# Mutating a nanobody against an Ignicoccus ArsR family regulator

The target is an ArsR family transcriptional regulator from Ignicoccus, or possibly one domain of it.

Target sequence: MGTDKTRTWRSRPLAFMIYNLITAKGSVKLSELQESLSYVPPFKDAGISKTELLKALMYLELNGLVHVRRDRSDYIITLLEKAPSQS

The binder is a nanobody (VHH), numbered sequentially along its chain rather than by an antibody scheme.

Starting binder: QVQLQESGGGLVQAGGSLRLSCAASAAPGIRLNMGWYRQAPGKERAAAAAATFERLSFAADSVKGRFTISRDNAKNTVYLQMNSLKPEDTAVYYCAAADPGDFDSIYWGQGTQVTVSS

The predicted pose of the binder on its target:
Amino acid sequence: MGTDKTRTWRSRPLAFMIYNLITAKGSVKLSELQESLSYVPPFKDAGISKTELLKALMYLELNGLVHVRRDRSDYIITLLEKAPSQS
Amino acid sequence: QVQLQESGGGLVQAGGSLRLSCAASAAPGIRLNMGWYRQAPGKERAAAAAATFERLSFAADSVKGRFTISRDNAKNTVYLQMNSLKPEDTAVYYCAAADPGDFDSIYWGQGTQVTVSS
């Protein structure tokens, strides 16, 4: 019988993929995030623009999940420190 | 299908205050996370402050202590109280809204100019 019933790619939007990468590293620069995503199949051929990355990060920021900070010629993205009590 | 209407921008002297408002016209029951982004000449748009529908709020380090975000959820309206304004705060301020159920989508207002003269 099928072995992948519980997995759907439809539940993995760009913002969610980015959030998972940031949680794995704790903190990341925009340039590092852009490079890391260039190895992921949806973006491997076409890449991902800085504009699309910033949109996804703004979405996460509006939802209270990350903080995006300017750092000279780059951005630093950090998880917001107000994690739930049972993490 | 969210429309944002901003108001409250203008010219103010350094040390002064302004209050921005942004009303969202959305279907009843839509829970929007809302905030303010700003774009100075020659710079990219960056967050000033934002607040979730549950009123979890944050502000950029550069405005912390000077800008206060608040919201009236009955009116789907967010406010940005800007105090102790500096010339560096001069920018176009954009209201932004996100629906947590509509990933990767942000609604933007038209922007309102804030100019802080020294």
């Amino acid at each position: 019988m099928g072995t992948d019933k519980t997995r759907t790619w439809r539940s993995r939007p760009l913002a969610f993929m980015i959030y998972n990468l940031i949680t794995a590293k704790g903190s990341v620069k925009l340039s590092e995030l852009q490079e890391s995503l260039s190895y992921v199949p949806p973006f491997k051929d076409a890449g991902i623009s800085k504009t699309e990355l910033l949109k996804a990060l703004m979405y996460l920021e509006l939802n209270g999940l990350v903080h995006v900070r300017r750092d000279r010629s780059d951005y630093i993205i950090t998880l917001l420190e107000k994690a739930p009590s049972q993490s | 299908q969210v429309q944002l209407q901003e108001s409250g921008g203008g010219l103010v002297q350094a040390g002064g205050s302004l209050r921005l408002s942004c009303a969202a016209s959305a279907a009843p029951g839509i829970r929007l996370n809302m905030g303010w982004y700003r774009q100075a000449p020659g710079k990219e748009r960056a967050a000033a402050a934002a607040a979730t529908f549950e009123r979890l709020s944050f502000a950029a380090d550069s405005v912390k202590g000077r800008f206060t975000i608040s919201r009236d959820n009955a009116k789907n309206t967010v406010y940005l109280q800007m105090n102790s304004l500096k010339p560096e705060d001069t920018a176009v301020y954009y209201c932004a809204a996100a629906d947590p159920g509509d990933f990767d989508s942000i609604y933007w207002g038209q922007g309102t100019q804030v100019t802080v003269s020294s």

The site centres on a helical stretch of the target bearing K50, M58, Y59, E61, L62 and N63. Nearby are loop residue P13, helical L14 and A15, and strand residue Y75. Nothing here is measured: all structures and effects on binding are computed predictions. Each round mutates the baseline, the best design so far, and is compared with it.

## Round 1: F58L, A98S, F103A

Binder F58, in CDR2, rests against target E61. In CDR3, A98 packs against target Y59 and L62, and F103 against P13 and Y59.

Predicted recognition of the target is far poorer than in the baseline, and no reliable pose emerges. Removing two rings while putting a hydroxyl beside a hydrophobic patch may cost too much packing, though the effects cannot be separated.

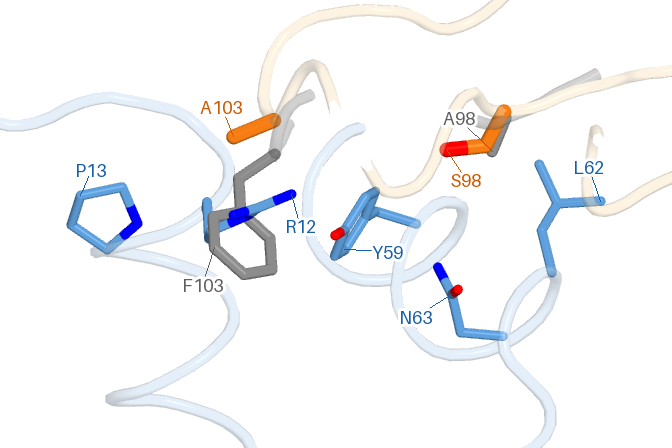
Binder F103A and A98S near target P13, Y59 and L62, with old side chains gray, new ones orange and target residues blue. Only one of the repeated predictions is pictured each time, with dashes for its possible hydrogen bonds; the text goes by what most predictions agree on, which may be fewer bonds.

## Round 2: G35N, D99S, P100V

Binder G35, in CDR1, grazes target L62. CDR3 residues D99 and P100 hydrogen-bond to target Y59 through their backbone.

The variant's predicted affinity comes out far behind the baseline, and its placement is uncertain. Backbone bonds depend on loop shape, which losing the proline could disturb. Asparagine may also crowd the space that glycine leaves open.

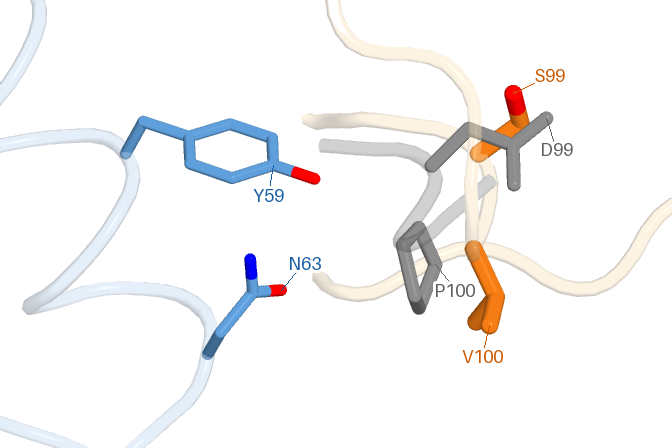
P100V and D99S, overlaid on the earlier pose, with target Y59 and N63.

## Round 3: S57P, F58L, S105A

In CDR2, binder S57 has no lasting target contact, while F58 lies against target E61. S105, in CDR3, only brushes target Y59.

The predicted call is reduced binding, with no dependable pose to inspect. Leucine may cover the surface by E61 less well than a ring, and proline may strain the CDR2 backbone.

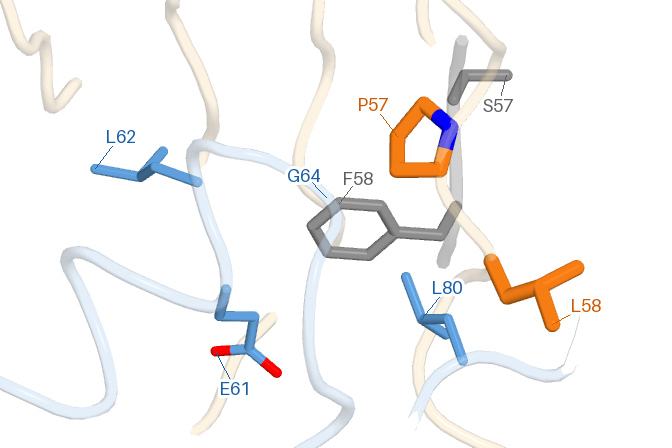
F58L and S57P, overlaid on the earlier pose, with target E61, L62, G64 and L80.

## Round 4: G29N, F58L, S105A

Binder G29, in CDR1, makes no stable contact with the target. F58 and S105 again start beside target E61 and Y59, respectively.

This variant is predicted to be a weaker binder than the baseline, and its pose is unresolved. The loss recurs without S57P, casting suspicion on the shared F58L and S105A. F58L seems likelier, since it alters a more substantial contact.

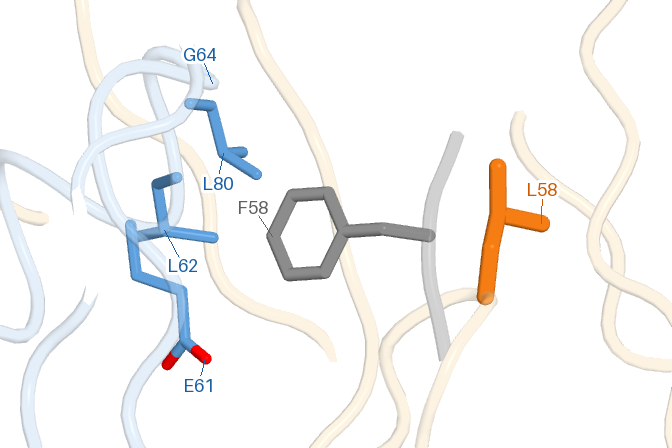
F58L with target E61, L62, G64 and L80.

## Round 5: L56R, F103P, I106V

Binder L56, in CDR2, leans on target K82. In CDR3, F103 packs against target P13 and Y59, and I106 against M58, Y59 and L62.

Predicted recognition is about equal to the baseline's, so the starting design stays. Binder R56 hydrogen-bonds to the backbone of target N63 and G64, and P103 retains the phenylalanine's partners. V106 keeps M58 and Y59 but trades L62 for K55, while binder N33 picks up L62. The smaller nonpolar side chains appear to be tolerated, although gains and losses could be cancelling.

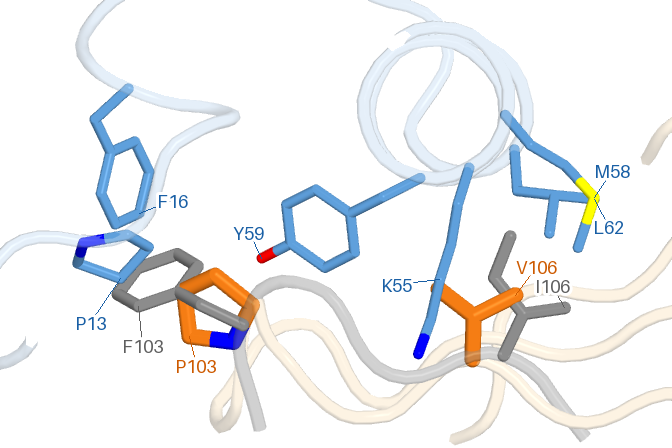
I106V and F103P with target P13, F16, K55, M58, Y59 and L62.

## Round 6: S57T, F58R, S105T

Binder S57 has no persistent partner, F58 sits against target E61, and S105 lightly touches target Y59.

The variant's predicted affinity comes out ahead, and all three mutations enter the baseline. Binder R58 hydrogen-bonds to the backbone of target E61 and packs against L80, while neither threonine adds a contact. Arginine is the likeliest contributor, though it is not tested alone: its long chain offers packing surface, and its tip can donate a hydrogen bond to a backbone carbonyl.

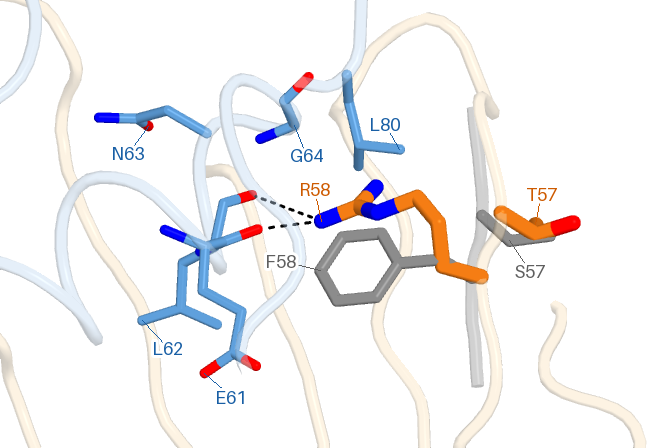
F58R and S57T with target E61, L62, N63, G64 and L80.

## Round 7: N33F, R58L, F103W

Binder N33, in CDR1, packs against and hydrogen-bonds to target N63. R58 engages target L80 and the E61 backbone. In this baseline, F103 touches target F16 as well as P13 and Y59.

The predicted call is sharply reduced binding, with no trustworthy pose. Neither phenylalanine nor leucine can replace the lost side-chain hydrogen bonds, a plausible cause. Tryptophan may also be too bulky for its spot.

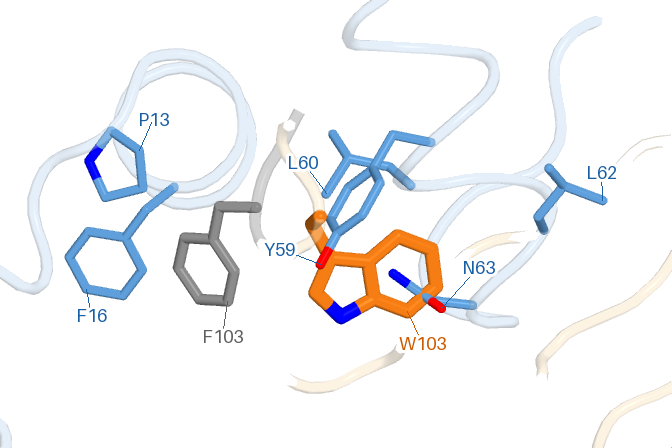
F103W, overlaid on the earlier pose, with target P13, F16, Y59 and L62.

## Round 8: A96F, P100T, F103S

All three sit in CDR3. Binder A96 contacts target L62, the P100 backbone bonds to Y59, and F103 lies against P13, F16 and Y59.

This variant is predicted to be a much weaker binder than the baseline and cannot be placed with confidence. A ring may not fit where alanine meets L62, and small polar residues could both loosen the loop and weaken its nonpolar packing.

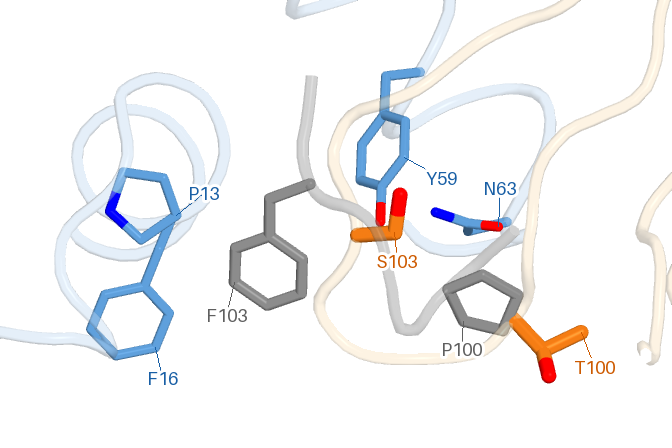
F103S and P100T, overlaid on the earlier pose, with target P13, F16, Y59 and N63.

## Round 9: G35N, D99L, D104R

Binder G35 skims target L62, and D99 only just reaches Y59 in this baseline. D104, in CDR3, packs against target P13 and hydrogen-bonds to the backbone of L14 and A15.

Predicted recognition is far poorer than in the baseline, and the pose is undetermined. Aspartate suits the exposed backbone NH groups typical of a helix's start, whereas arginine cannot accept their hydrogen bonds. That may explain the loss, but G35N also appears in round 2 and could contribute.

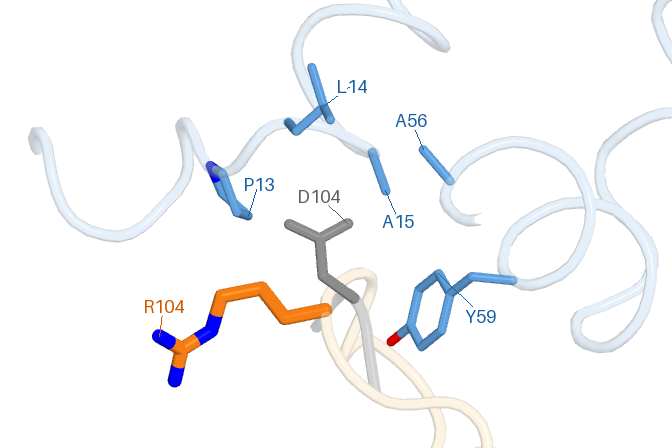
D104R, overlaid on the earlier pose, with target P13, L14, A15 and Y59.

## Round 10: P100I, D102P, D104Y

Within CDR3, the binder's P100 backbone bonds to target Y59, D102 grazes that tyrosine, and D104 holds the backbone of target L14 and A15.

The variant's predicted affinity falls behind the baseline. Binder I100 has no lasting contact, and P102 just brushes target R12. Y104 packs against R12 and Y59 without the aspartate's hydrogen bonds, and binder F103 loses P13 and Y59. The new aromatic packing apparently fails to repay the loss of the loop's anchors.

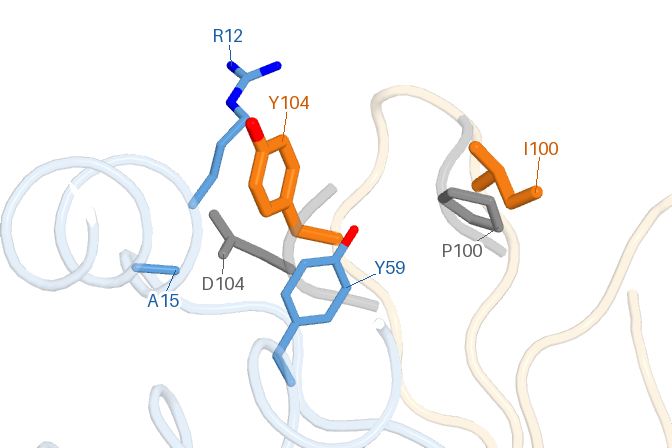
D104Y and P100I with target R12, A15 and Y59, the old binder overlaid on the new pose.

## Round 11: M34N, D102Y, T105W

Binder M34, in CDR1, has only slight contact with target L62, as do D102 and T105 with Y59.

The predicted call is a large reduction in binding, with no credible pose. Such marginal contacts do not explain the drop. Position 34 usually faces the nanobody core, where asparagine could be disruptive, and two large rings may crowd CDR3.

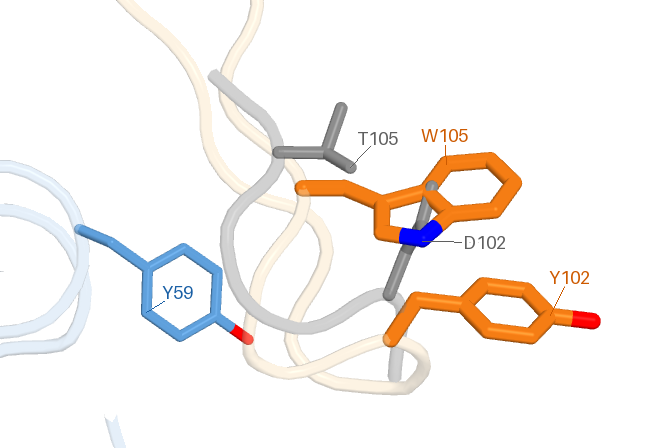
D102Y and T105W, overlaid on the earlier pose, with target Y59.

## Round 12: T52S, P100L, F103M

Binder T52, in CDR2, skims target L62, N63 and G64. The P100 backbone bonds to target Y59, and F103 packs against P13, F16 and Y59.

This variant is predicted to bind more weakly than the baseline. Binder S52 has no steady partner, L100 keeps the backbone bond and adds packing on target N63, and M103 retains P13 and F16 but not Y59. Since most contacts survive, the cost may lie in replacing two relatively rigid residues with flexible ones.

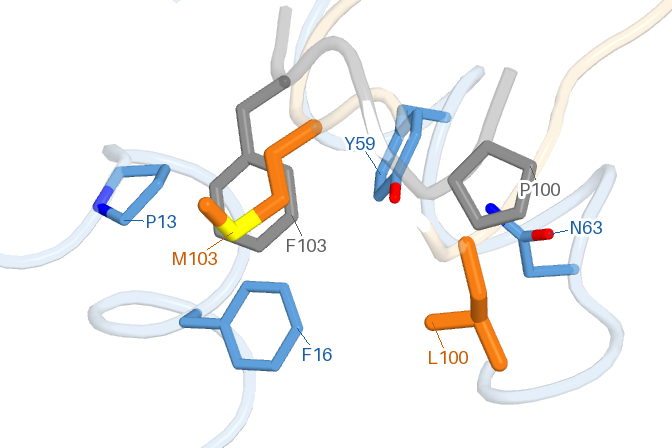
F103M and P100L with target P13, F16, Y59 and N63.

## Round 13: L56V, R58F, T105A

Binder L56 now only grazes target G64 and K82, and T105 brushes Y59. R58 bonds to the target's E61 backbone and lies against L80.

Predicted recognition is much poorer than in the baseline. The restored F58 packs against E61, without the hydrogen bond or the L80 contact. Binder V56 barely reaches target A83, and A105 remains marginal at Y59. The clearest change is at position 58, supporting the inference that arginine matters there, although the other mutations may add to the loss.

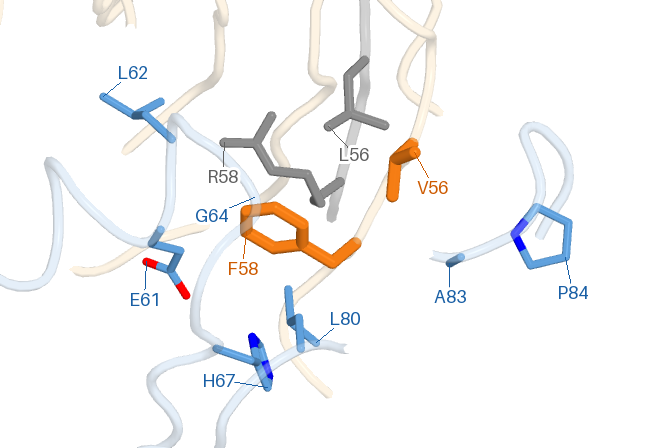
R58F and L56V with target E61, G64, L80 and A83.

## Round 14: F53Y, D102E, I106V

Binder F53, in CDR2, has no regular target contact. D102 lightly touches target Y59, and I106 packs against M58, Y59 and L62.

The variant's predicted affinity comes out about even, and the baseline is unchanged. Each new residue behaves like the one it replaces, while binder D104 gains packing against target L14. As in round 5, valine seems sufficient for the hydrophobic face of the helix.

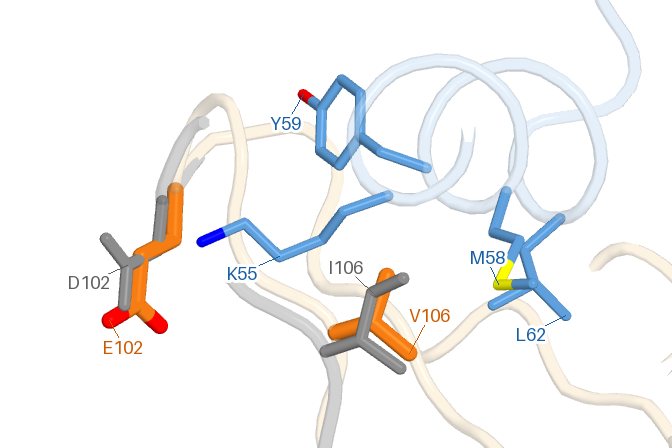
I106V and D102E with target K55, M58, Y59 and L62.

## Round 15: R55G, D102E, F103P

Binder R55, in CDR2, makes no sustained contact with the target. D102 grazes target Y59, and F103 rests against P13, F16 and Y59.

The predicted call is enhanced binding, and all three mutations join the baseline. Binder G55 has no steady partner, E102 still grazes Y59, and P103 keeps only P13. D104 gains target L14, as it does alongside D102E in round 14.

The contacts alone do not explain the improvement. Proline may set the loop's shape next to D104, and glycine may ease a CDR2 turn. D102E and F103P each appear earlier in a neutral round, so R55G or the combination could be responsible.

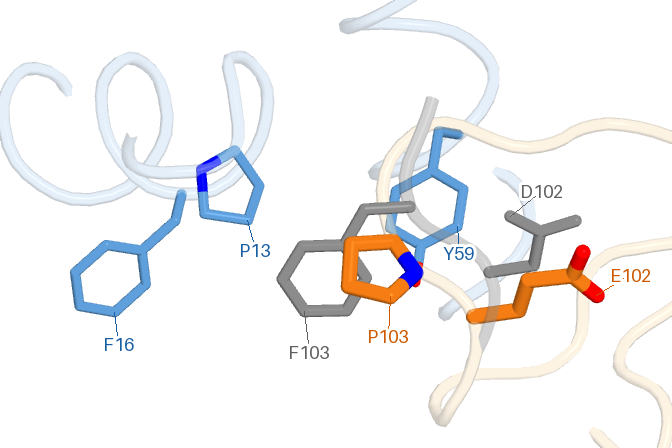
F103P and D102E with target P13, F16 and Y59.

## Round 16: N33L, A96V, E102M

Binder N33 hydrogen-bonds to and packs against target N63, A96 meets L62, and E102 sits at the edge of Y59.

This variant is predicted to be a far weaker binder than the baseline, and no convincing pose is found. Echoing rounds 7 and 8, it removes the polar partner of N63 and adds bulk beside L62. Either could be costly, and neither is isolated.

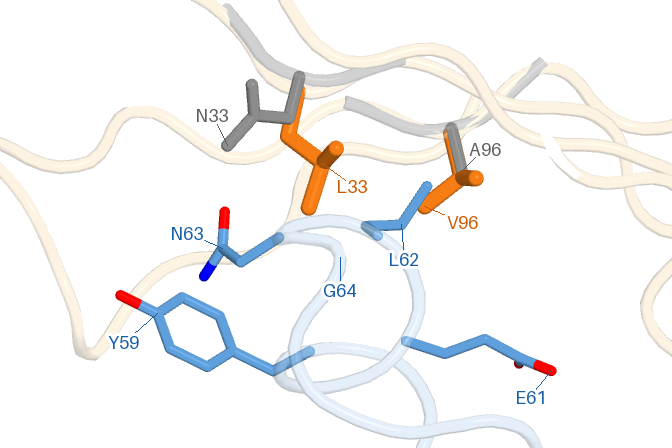
N33L and A96V, overlaid on the earlier pose, with target Y59, L62 and N63.

## Round 17: A97M, D104W, T105M

In CDR3, binder A97 brushes target L62 and T105 brushes Y59. D104 packs against target P13 and L14 and bonds to the backbone of L14 and A15.

Predicted recognition is poorer than in the baseline, and the pose shifts. Binder W104 hydrogen-bonds through its backbone to target T8 and packs against W9, A15, Y59 and L60. M105 lies along target K5, T6 and R7, while M97 still barely meets L62. Binder L4 and I106 gain backbone bonds to target T3 and T6, respectively.

However, the aspartate's bonds disappear, binder D99 and P100 release target Y59, and P103 leaves P13. New contacts with a possibly flexible N-terminus seem a poor exchange for these anchors.

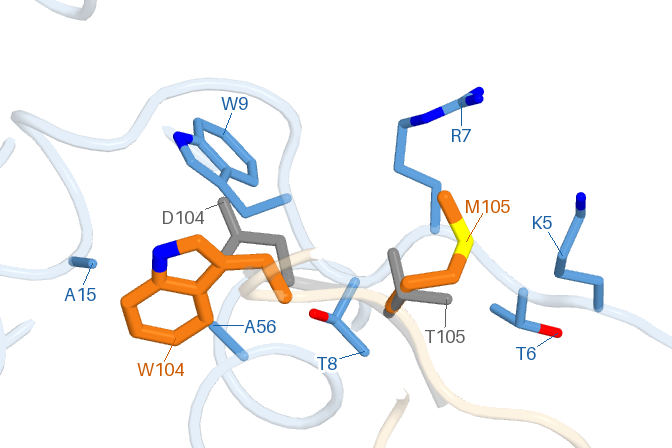
D104W and T105M with target K5, T6, R7, T8, W9 and A15.

## The final design

The best design is the round 15 variant, carrying R55G, S57T, F58R, D102E, F103P and S105T. It is predicted to bind far better than the starting design, with moderate confidence in the modelled interface.

Final binder: QVQLQESGGGLVQAGGSLRLSCAASAAPGIRLNMGWYRQAPGKERAAAAAATFEGLTRAADSVKGRFTISRDNAKNTVYLQMNSLKPEDTAVYYCAAADPGEPDTIYWGQGTQVTVSS

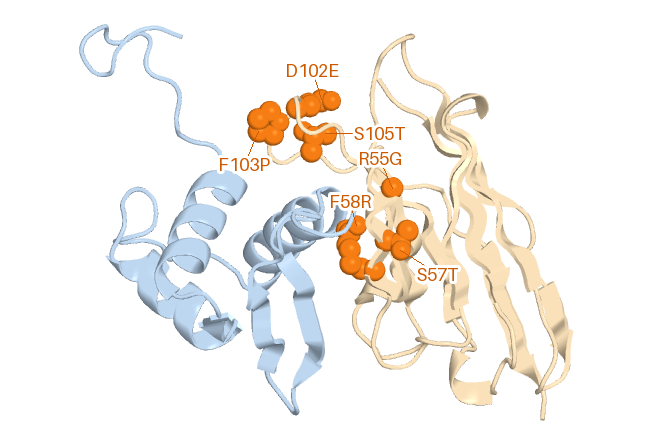
The final complex, with the target pale blue, the binder pale orange and the side chains that differ from the start as orange spheres.

## What this target wants from a binder

The predictions favor nonpolar cover over target M58, Y59 and L62. Binder A96 and A98 provide small, close-fitting side chains, position 106 accepts isoleucine or valine, and framework Y37 and W108 add aromatic packing. Against target P13, they favor proline or phenylalanine at binder position 103.

Around this patch, they favor well-matched polar groups: binder D104 for the backbone of target L14 and A15, R58 for the E61 backbone with packing on L80, and N33 for N63. The backbone of binder D99 and P100 holds target Y59. Framework Y37 also hydrogen-bonds to target E61, and binder E44 forms a salt bridge with K50 and a hydrogen bond with Y75, though no round mutates the framework contacts.

The predictions disfavor leucine at binder position 58, hydrophobic residues at 33, asparagine at 35, added bulk at 96, replacing P100, and large side chains in place of D104. Each warning rests on combined mutations. Across the rounds, the models favor preserving these hydrogen bonds and the shape of CDR3 over adding contact with bigger side chains.